# Side-chain swaps in a nanobody against a HEAT repeat protein

Our target is a HEAT repeat protein from Nocardiopsaceae.

The target sequence: MRYEEPERFEREDLARAQMSGDAGEVCSVLIGLVFHDGDWKWLQDTCLGLMDHDAGEVRTCAVTGMGHIARMYGNIEKDVVTHALERMRMDSKTAGAAENALEDIHIFSS

The starting nanobody, numbered sequentially along the chain: QVQLVESGGGLVQPGGRLRLSCAASGFTFPIELMQWYRQSPGTERELVAAILIENGQTDYGDSVKGRFTISRDNAKTTVYLEMNSLKPEDTATYYCSAWVNARYYWGRGTQVTVSS

Backbone model:
């Protein structure tokens, strides 16, 4: 029996996923990039941009991804990210994810 | 300042043709993806066509395949939507969008009305 390896994505896959119009594909690629890309600043800016996405599912995974960046790297632009996450608390689709991400920032970022 | 400006909308008879343009300006990074969306009152926004700017790869919504063609200019700052064999159900506001450096930008839209 073989393990299923995690799918590895490149940054160009995010543009292709957006091209498809499939919110689930955008989220899968975004989260994969959060785990694999390694550039916390690029990842942060990408999540910040996707918090304005038309699909609530994408906004939610962008918020979740932000918390994960804080957990993995321990370094983010706190003021910018906190303001964005406070805005996301006002959106009923993202409010719970935003509270979790704010907690991660408090715990894990310097 | 960044802008996406749609043009070319109007009133046309069924079976007619229109060509929409979306001109991008003010971006300091290369545009990676441009798309056309449309929305009629009381409906959800629908993807119409998309183009990856560097390699020219395209995709289309099922309802417009074979009738609509997306293309780009040589400078890669303007995209076009050639709309052929127009039907009343193509009536909508058509929006251009651009994906640039992890940011998503929208135009104001242009109205297309297909009516006999």
């Amino acid at each position: 029996m073989r393990y299923e390896e995690p799918e590895r994505f490149e940054r160009e896959d995010l543009a292709r996923a957006q091209m498809s119009g499939d919110a689930g594909e955008v989220c899968s690629v975004l989260i994969g990039l959060v785990f694999h890309d390694g550039d916390w600043k690029w990842l942060q800016d990408t999540c910040l941009g996707l918090m304005d996405h038309d699909a609530g599912e994408v906004r939610t995974c962008a918020v979740t991804g932000m918390g994960h960046i804080a957990r993995m790297y321990g370094n983010i632009e706190k003021d910018v990210v906190t303001h964005a996450l406070e805005r996301m608390r006002m959106d009923s689709k993202t409010a719970g994810a935003a509270e979790n991400a704010l907690e991660d920032i408090h715990i894990f970022s310097s | 300042q960044v802008q996406l400006v749609e043009s070319g909308g109007g009133l046309v008879q069924p079976g007619g043709r229109l060509r929409l343009s979306c001109a991008a300006s003010g971006f300091t990074f290369p545009i990676e993806l441009m798309q056309w969306y449309r929305q009629s009152p009381g409906t959800e926004r629908e993807l119409v066509a998309a183009i990856l700017i560097e390699n020219g790869q395209t995709d289309y919504g099922d309802s417009v395949k074979g009738r609509f063609t997306i293309s780009r200019d040589n400078a890669k700052t303007t995209v076009y939507l050639e709309m052929n064999s127009l039907k009343p159900e193509d009536t909508a506001t058509y929006y251009c969008s651009a994906w640039v450096n992890a940011r998503y930008y929208w135009g104001r839209g242009t109205q297309v009305t297909v009516s006999s």

Nothing here is measured: every structure and outcome comes from a computer prediction.

## Valine in place of Leu52

We begin in the binder's CDR2, where valine in place of Leu52 ranks worse than the starting design. Leucine rests against the target's Ala15 and Met19, and with valine the model finds no binding arrangement it trusts. Perhaps the shorter side chain cannot reach that helix. The starting design remains our template, the best design so far.

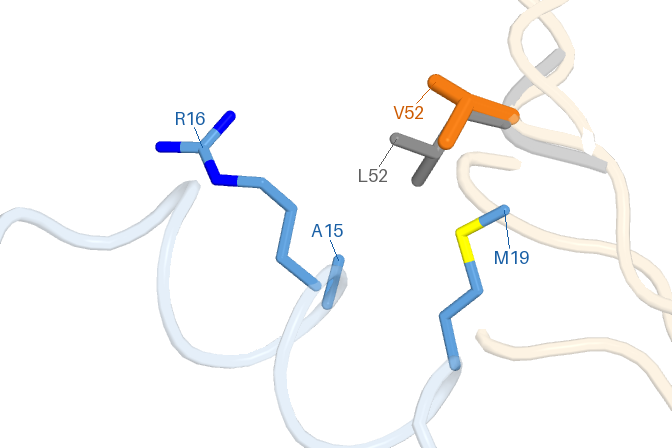
Valine in place of Leu52, laid onto the earlier pose near Ala15, Arg16 and Met19, with the old side chain gray, the new one orange and target residues blue. Only one of the repeated predictions is pictured each time, with dashes for its possible hydrogen bonds; the discussion ignores those that don't recur across predictions.

## Asparagine in place of Asp59

Also in CDR2, asparagine in place of Asp59 brings a predicted gain. Aspartate simply leans on the target's Met19. Asparagine keeps that contact and hydrogen-bonds to the backbone of Met19 and Ser20, plausibly because its amide can donate hydrogen bonds where a carboxylate cannot. The binder's Tyr104 also picks up the target's His53. Asn59 joins the template.

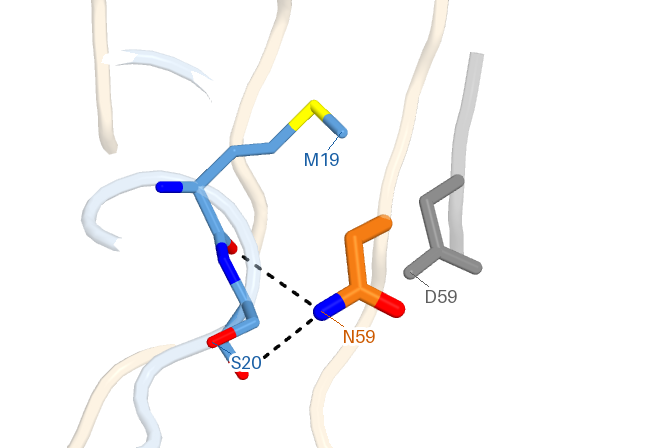
Asparagine in place of Asp59, with the target's Met19 and Ser20.

## Threonine in place of Ala102

Now to CDR3, where threonine in place of Ala102 ranks far higher. Alanine touches the target's Asp45 and Thr46, and threonine extends the contact to Trp42. A modest increase in size seems to fill the space along this helix. We carry Thr102 forward.

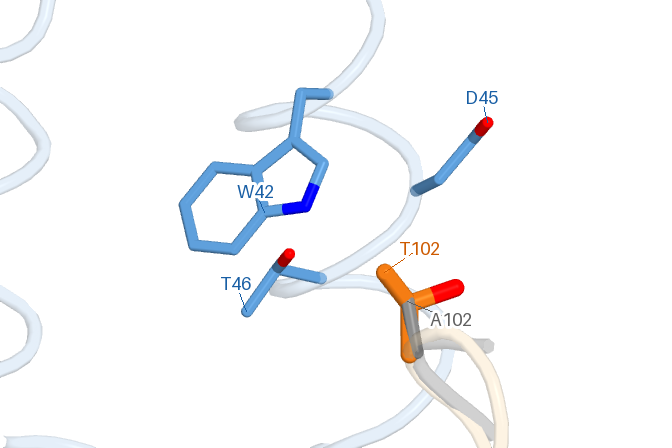
Threonine in place of Ala102, with the target's Trp42, Asp45 and Thr46.

## Asparagine in place of Trp99

Asparagine in place of Trp99, in CDR3, is expected to hurt badly. The tryptophan lies across the target's Gln18, Gly49 and Leu50, bridging separate helices. With asparagine, no reliable complex emerges, suggesting that a small polar group cannot stand in for that broad ring. Trp99 stays.

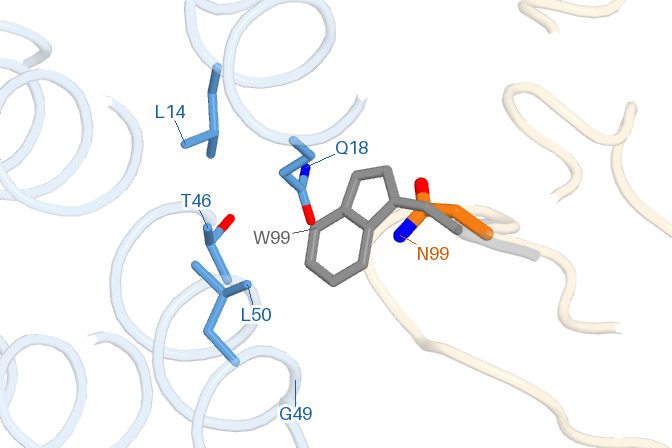
Asparagine in place of Trp99, with the target's Leu14, Gln18, Thr46, Gly49 and Leu50.

## Glycine in place of Tyr104

Further along CDR3, glycine in place of Tyr104 ranks about the same. Tyrosine hydrogen-bonds to the target's Gln18 and touches both it and His53, while glycine has no lasting contact. A new hydrogen bond from the binder's Asn101 to the target's Trp42 may compensate, or the tyrosine may contribute little. The template is unchanged.

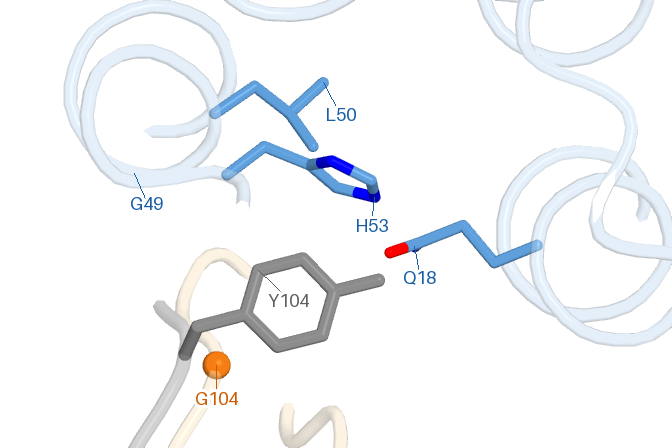
Glycine in place of Tyr104, with the target's Gln18, Gly49, Leu50 and His53.

## Serine in place of Gln35

In CDR1, serine in place of Gln35 leaves the ranking essentially level. Glutamine only grazes the target's Gln18 in this template, and the shorter serine makes no consistent contact, so there is apparently little to lose. We keep Gln35.

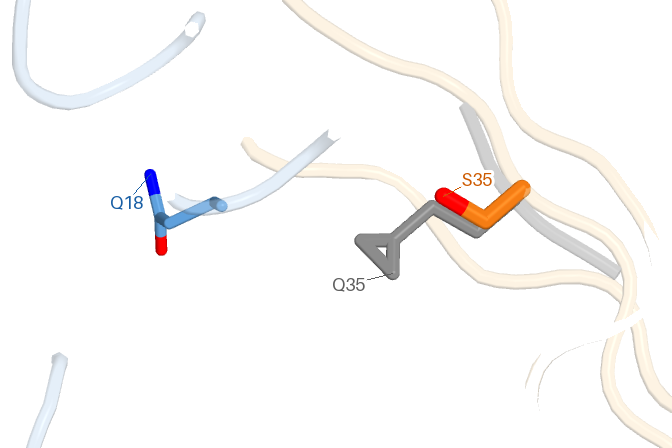
Serine in place of Gln35, with the target's Gln18.

## Isoleucine in place of Asn59

Back in CDR2, isoleucine in place of Asn59 is a predicted loss. It sits against the target's Met19 and Ser20, but its hydrocarbon side chain cannot make asparagine's hydrogen bonds to their backbone. The binder's Ala50 loses Met19 as well. Nonpolar contact alone appears insufficient here, and Asn59 stays.

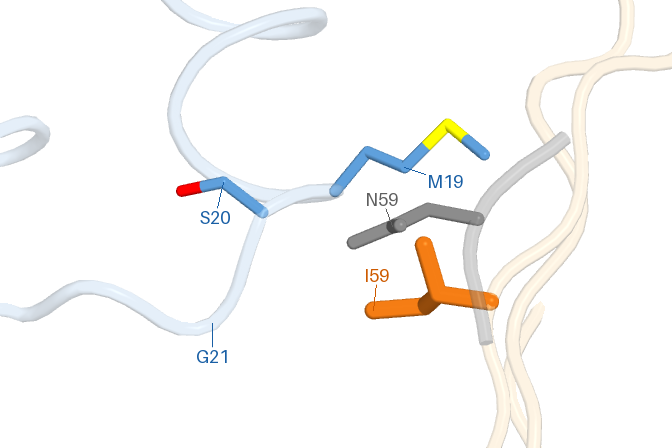
Isoleucine in place of Asn59, with the target's Met19, Ser20 and Gly21.

## Tyrosine in place of Thr102

Tyrosine in place of Thr102 ranks far worse. Yet it keeps threonine's contacts with the target's Trp42, Asp45 and Thr46, and adds a hydrogen bond to Asp45. The binder's Gln35 and Tyr104 also gain hydrogen bonds, to the target's Gln18 backbone and His53 respectively.

Notice, though, that the binder's Trp99 loses the target's Gly49. The bulky ring may disturb how CDR3 sits, although the contacts hardly explain so large a drop. We keep threonine.

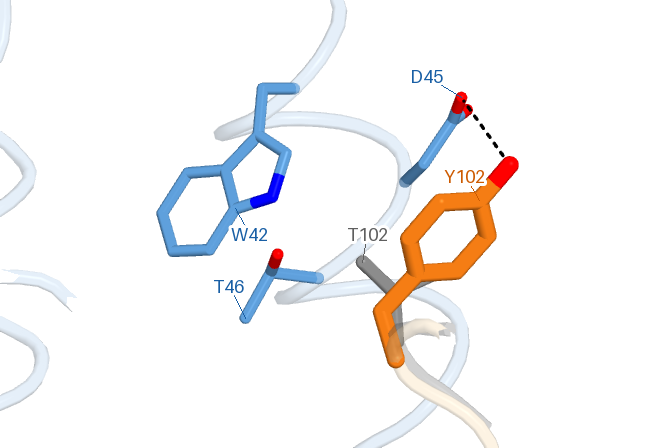
Tyrosine in place of Thr102, with the target's Trp42, Asp45 and Thr46.

## Tyrosine in place of Leu52

With tyrosine in place of Leu52, the design ranks lower. Leucine here reaches the target's Ala15, Arg16 and Met19, whereas tyrosine retains only Ala15. Since the smaller valine also falls short, this spot probably favors leucine's particular length and shape. The template keeps it.

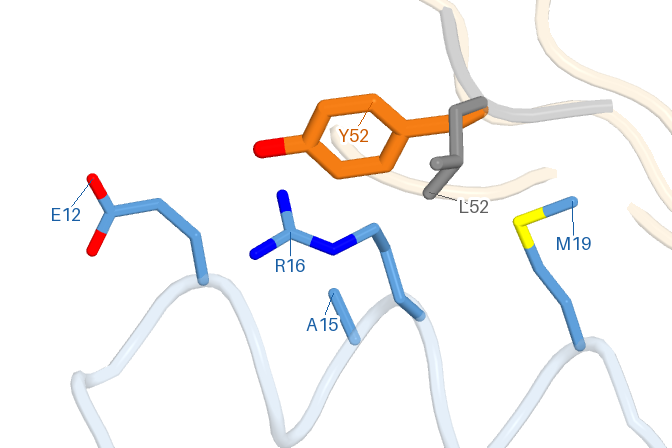
Tyrosine in place of Leu52, with the target's Glu12, Ala15, Arg16 and Met19.

## Phenylalanine in place of Leu33

In CDR1, phenylalanine in place of Leu33 is expected to help. Leucine contacts the target's Gln18 and Met19, and the broader ring adds Ala15, likely covering this helix face more fully.

The binder's neighboring residues adjust. Gln35 gains a hydrogen bond to the Gln18 backbone, while Leu52 gives up Ala15 and Arg16, and Gln57 loses its hold on Met19. Phe33 enters the template.

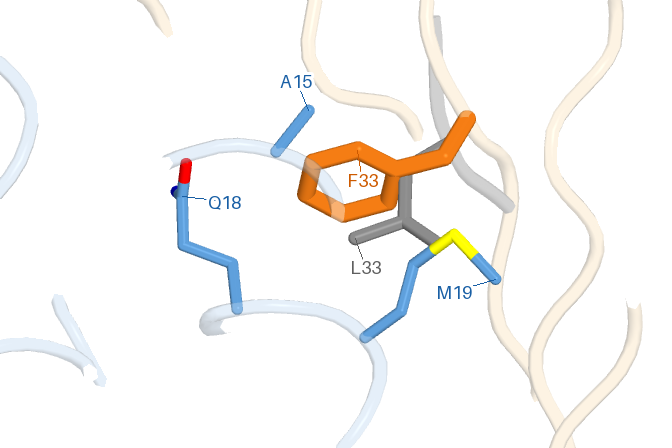
Phenylalanine in place of Leu33, with the target's Ala15, Gln18 and Met19.

## Histidine in place of Asn59

Histidine in place of Asn59 makes no appreciable difference to the ranking. Asparagine hydrogen-bonds to the target's backbone at Met19 and Ser20; histidine keeps the bond to Ser20 and nestles against both residues. Taken with aspartate and isoleucine, this suggests that the position favors a hydrogen-bond donor. We stay with asparagine.

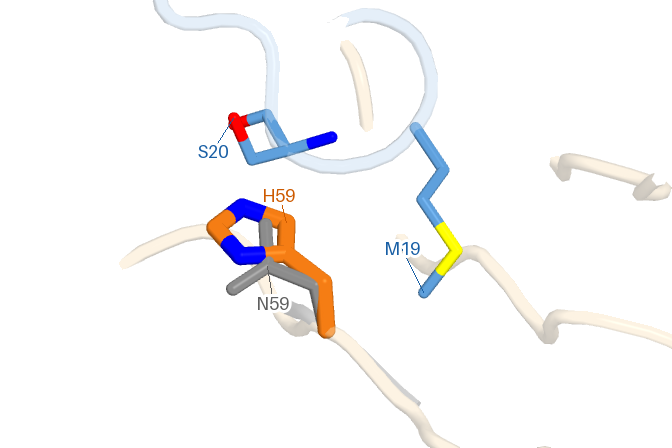
Histidine in place of Asn59, with the target's Met19 and Ser20.

## Tyrosine in place of Arg103

Tyrosine in place of Arg103, in CDR3, produces a large predicted loss. Arginine only brushes the target's Gly49, and tyrosine finds no stable partner. Elsewhere, the binder's Gln35 loses its bond to the Gln18 backbone, while its Glu54 gains a salt bridge to the target's Arg16 and its Asn101 a hydrogen bond to Trp42.

These contacts do not account for the size of the loss. Arginine might support the loop's shape or complement this acidic target's charge. It stays.

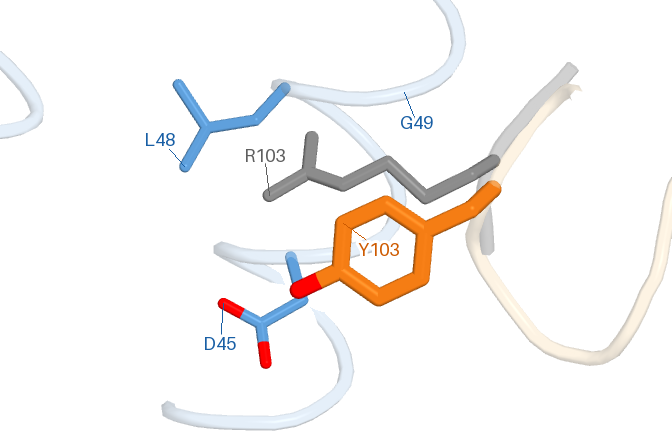
Tyrosine in place of Arg103, with the target's Asp45, Leu48 and Gly49.

## Isoleucine in place of Trp99

Isoleucine in place of Trp99 ranks far lower. Where tryptophan spans the target's Gln18, Gly49 and Leu50, isoleucine leaves the model unsure how the proteins meet. Being hydrophobic is apparently not enough, and we retain tryptophan.

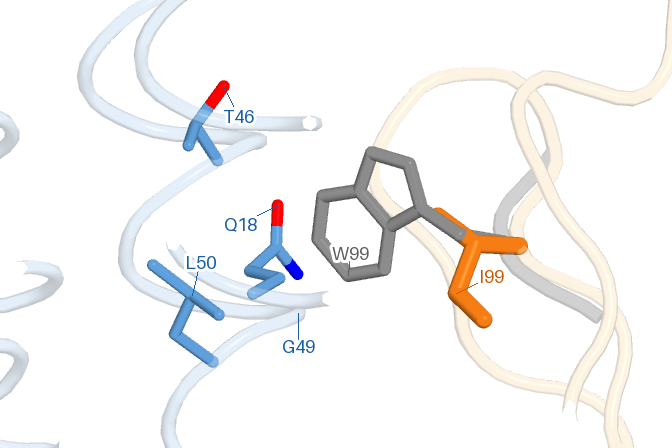
Isoleucine in place of Trp99, laid onto the earlier pose near the target's Gln18, Thr46, Gly49 and Leu50.

## Histidine in place of Phe33

Histidine in place of Phe33 is expected to hurt. It keeps the target's Ala15 and Gln18 but loses Met19, and the binder's Gln35 no longer bonds to the Gln18 backbone. A smaller, more polar ring is probably a poorer partner for methionine. Phe33 remains.

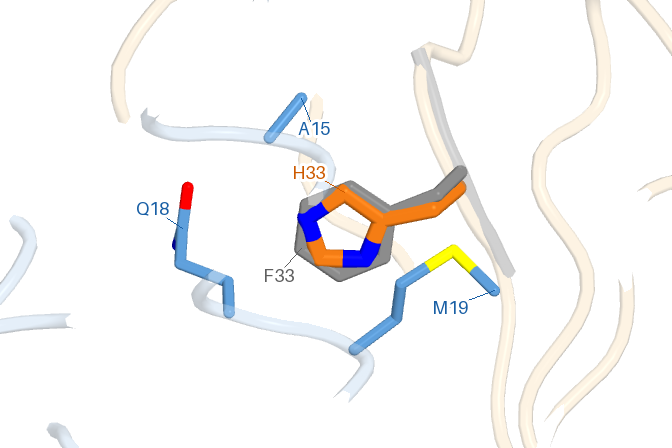
Histidine in place of Phe33, with the target's Ala15, Gln18 and Met19.

## Phenylalanine in place of Trp99

For phenylalanine in place of Trp99, the predicted loss is large. Even with an aromatic ring to cover the target's Gln18, Gly49 and Leu50, no dependable pose is found. All the replacements tried here are smaller than tryptophan, so its full ring system seems to matter. The template is unchanged.

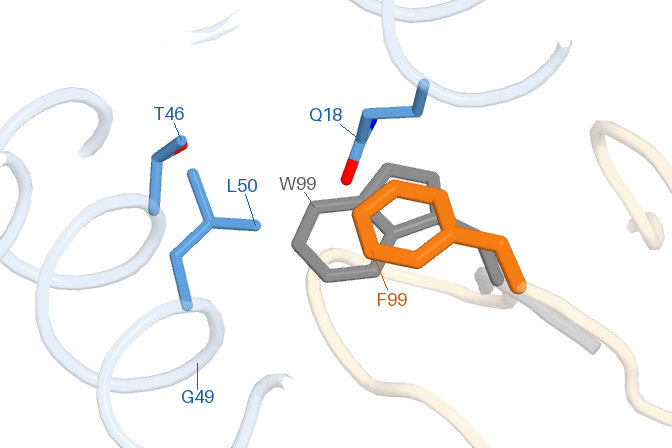
Phenylalanine in place of Trp99, with the target's Gln18, Thr46, Gly49 and Leu50.

## Aspartate in place of Gln57

In CDR2, aspartate in place of Gln57 ranks better. Glutamine makes only glancing contact with the target's Arg16 and Met19, while aspartate forms a salt bridge with Arg16. Pairing opposite charges is the likely reason for the gain, and Asp57 joins the template.

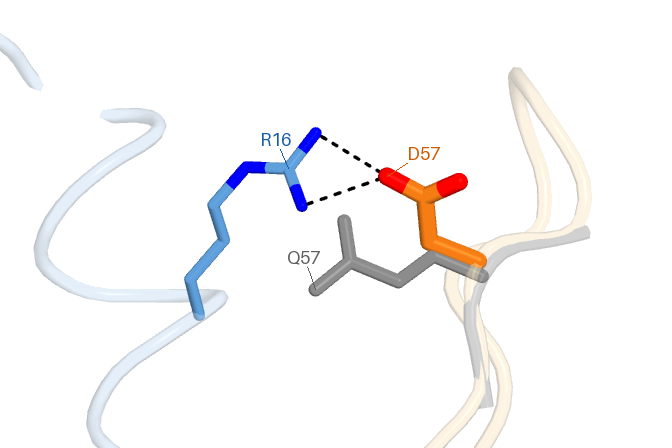
Aspartate in place of Gln57, with the target's Arg16.

## What this target wants from a binder

Our best design carries Phe33, Asp57, Asn59 and Thr102. It ranks far better than the start, and its interface is predicted with confidence.

Here is its sequence: QVQLVESGGGLVQPGGRLRLSCAASGFTFPIEFMQWYRQSPGTERELVAAILIENGDTNYGDSVKGRFTISRDNAKTTVYLEMNSLKPEDTATYYCSAWVNTRYYWGRGTQVTVSS

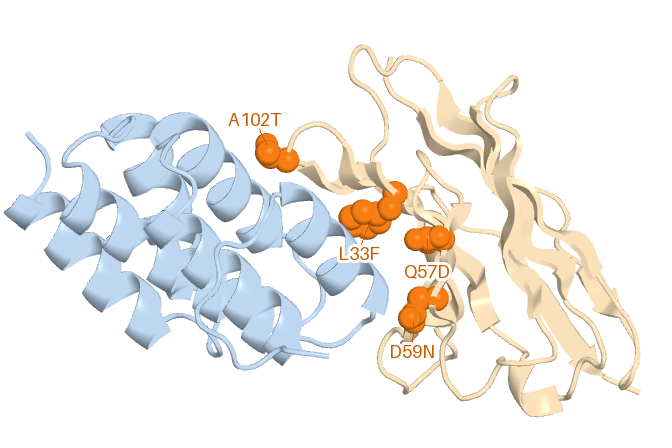
The whole final complex, with the target pale blue, the binder pale orange and side chains that differ from the start shown as orange spheres.

The predictions favor a binder that covers the target's helix around Gln18 and Met19 and reaches across to Gly49 and Leu50. Tryptophan at binder position 99 makes that bridge. Phenylalanine at 33 covers Ala15, Gln18 and Met19, with Leu52 and Ala50 also meeting Met19.

Around this core, they favor a compact threonine at 102 against the target's Asp45 and Thr46, and a negative charge at 57 facing Arg16. Position 59 appears to prefer a hydrogen-bond donor, although Asn59's backbone bonds are not among the final model's contacts. The binder's Gln35 and Tyr104 hydrogen-bond to the target's Gln18, yet each tolerates trimming in the template where it is tested.

The swaps to avoid, by these predictions, are smaller residues at 99, tyrosine at 102 or 103, valine or tyrosine at 52, histidine at 33 and isoleucine at 59. Above all, the models favor keeping Trp99 and fitting each surrounding side chain to its space, since extra contacts alone do not ensure a higher rank.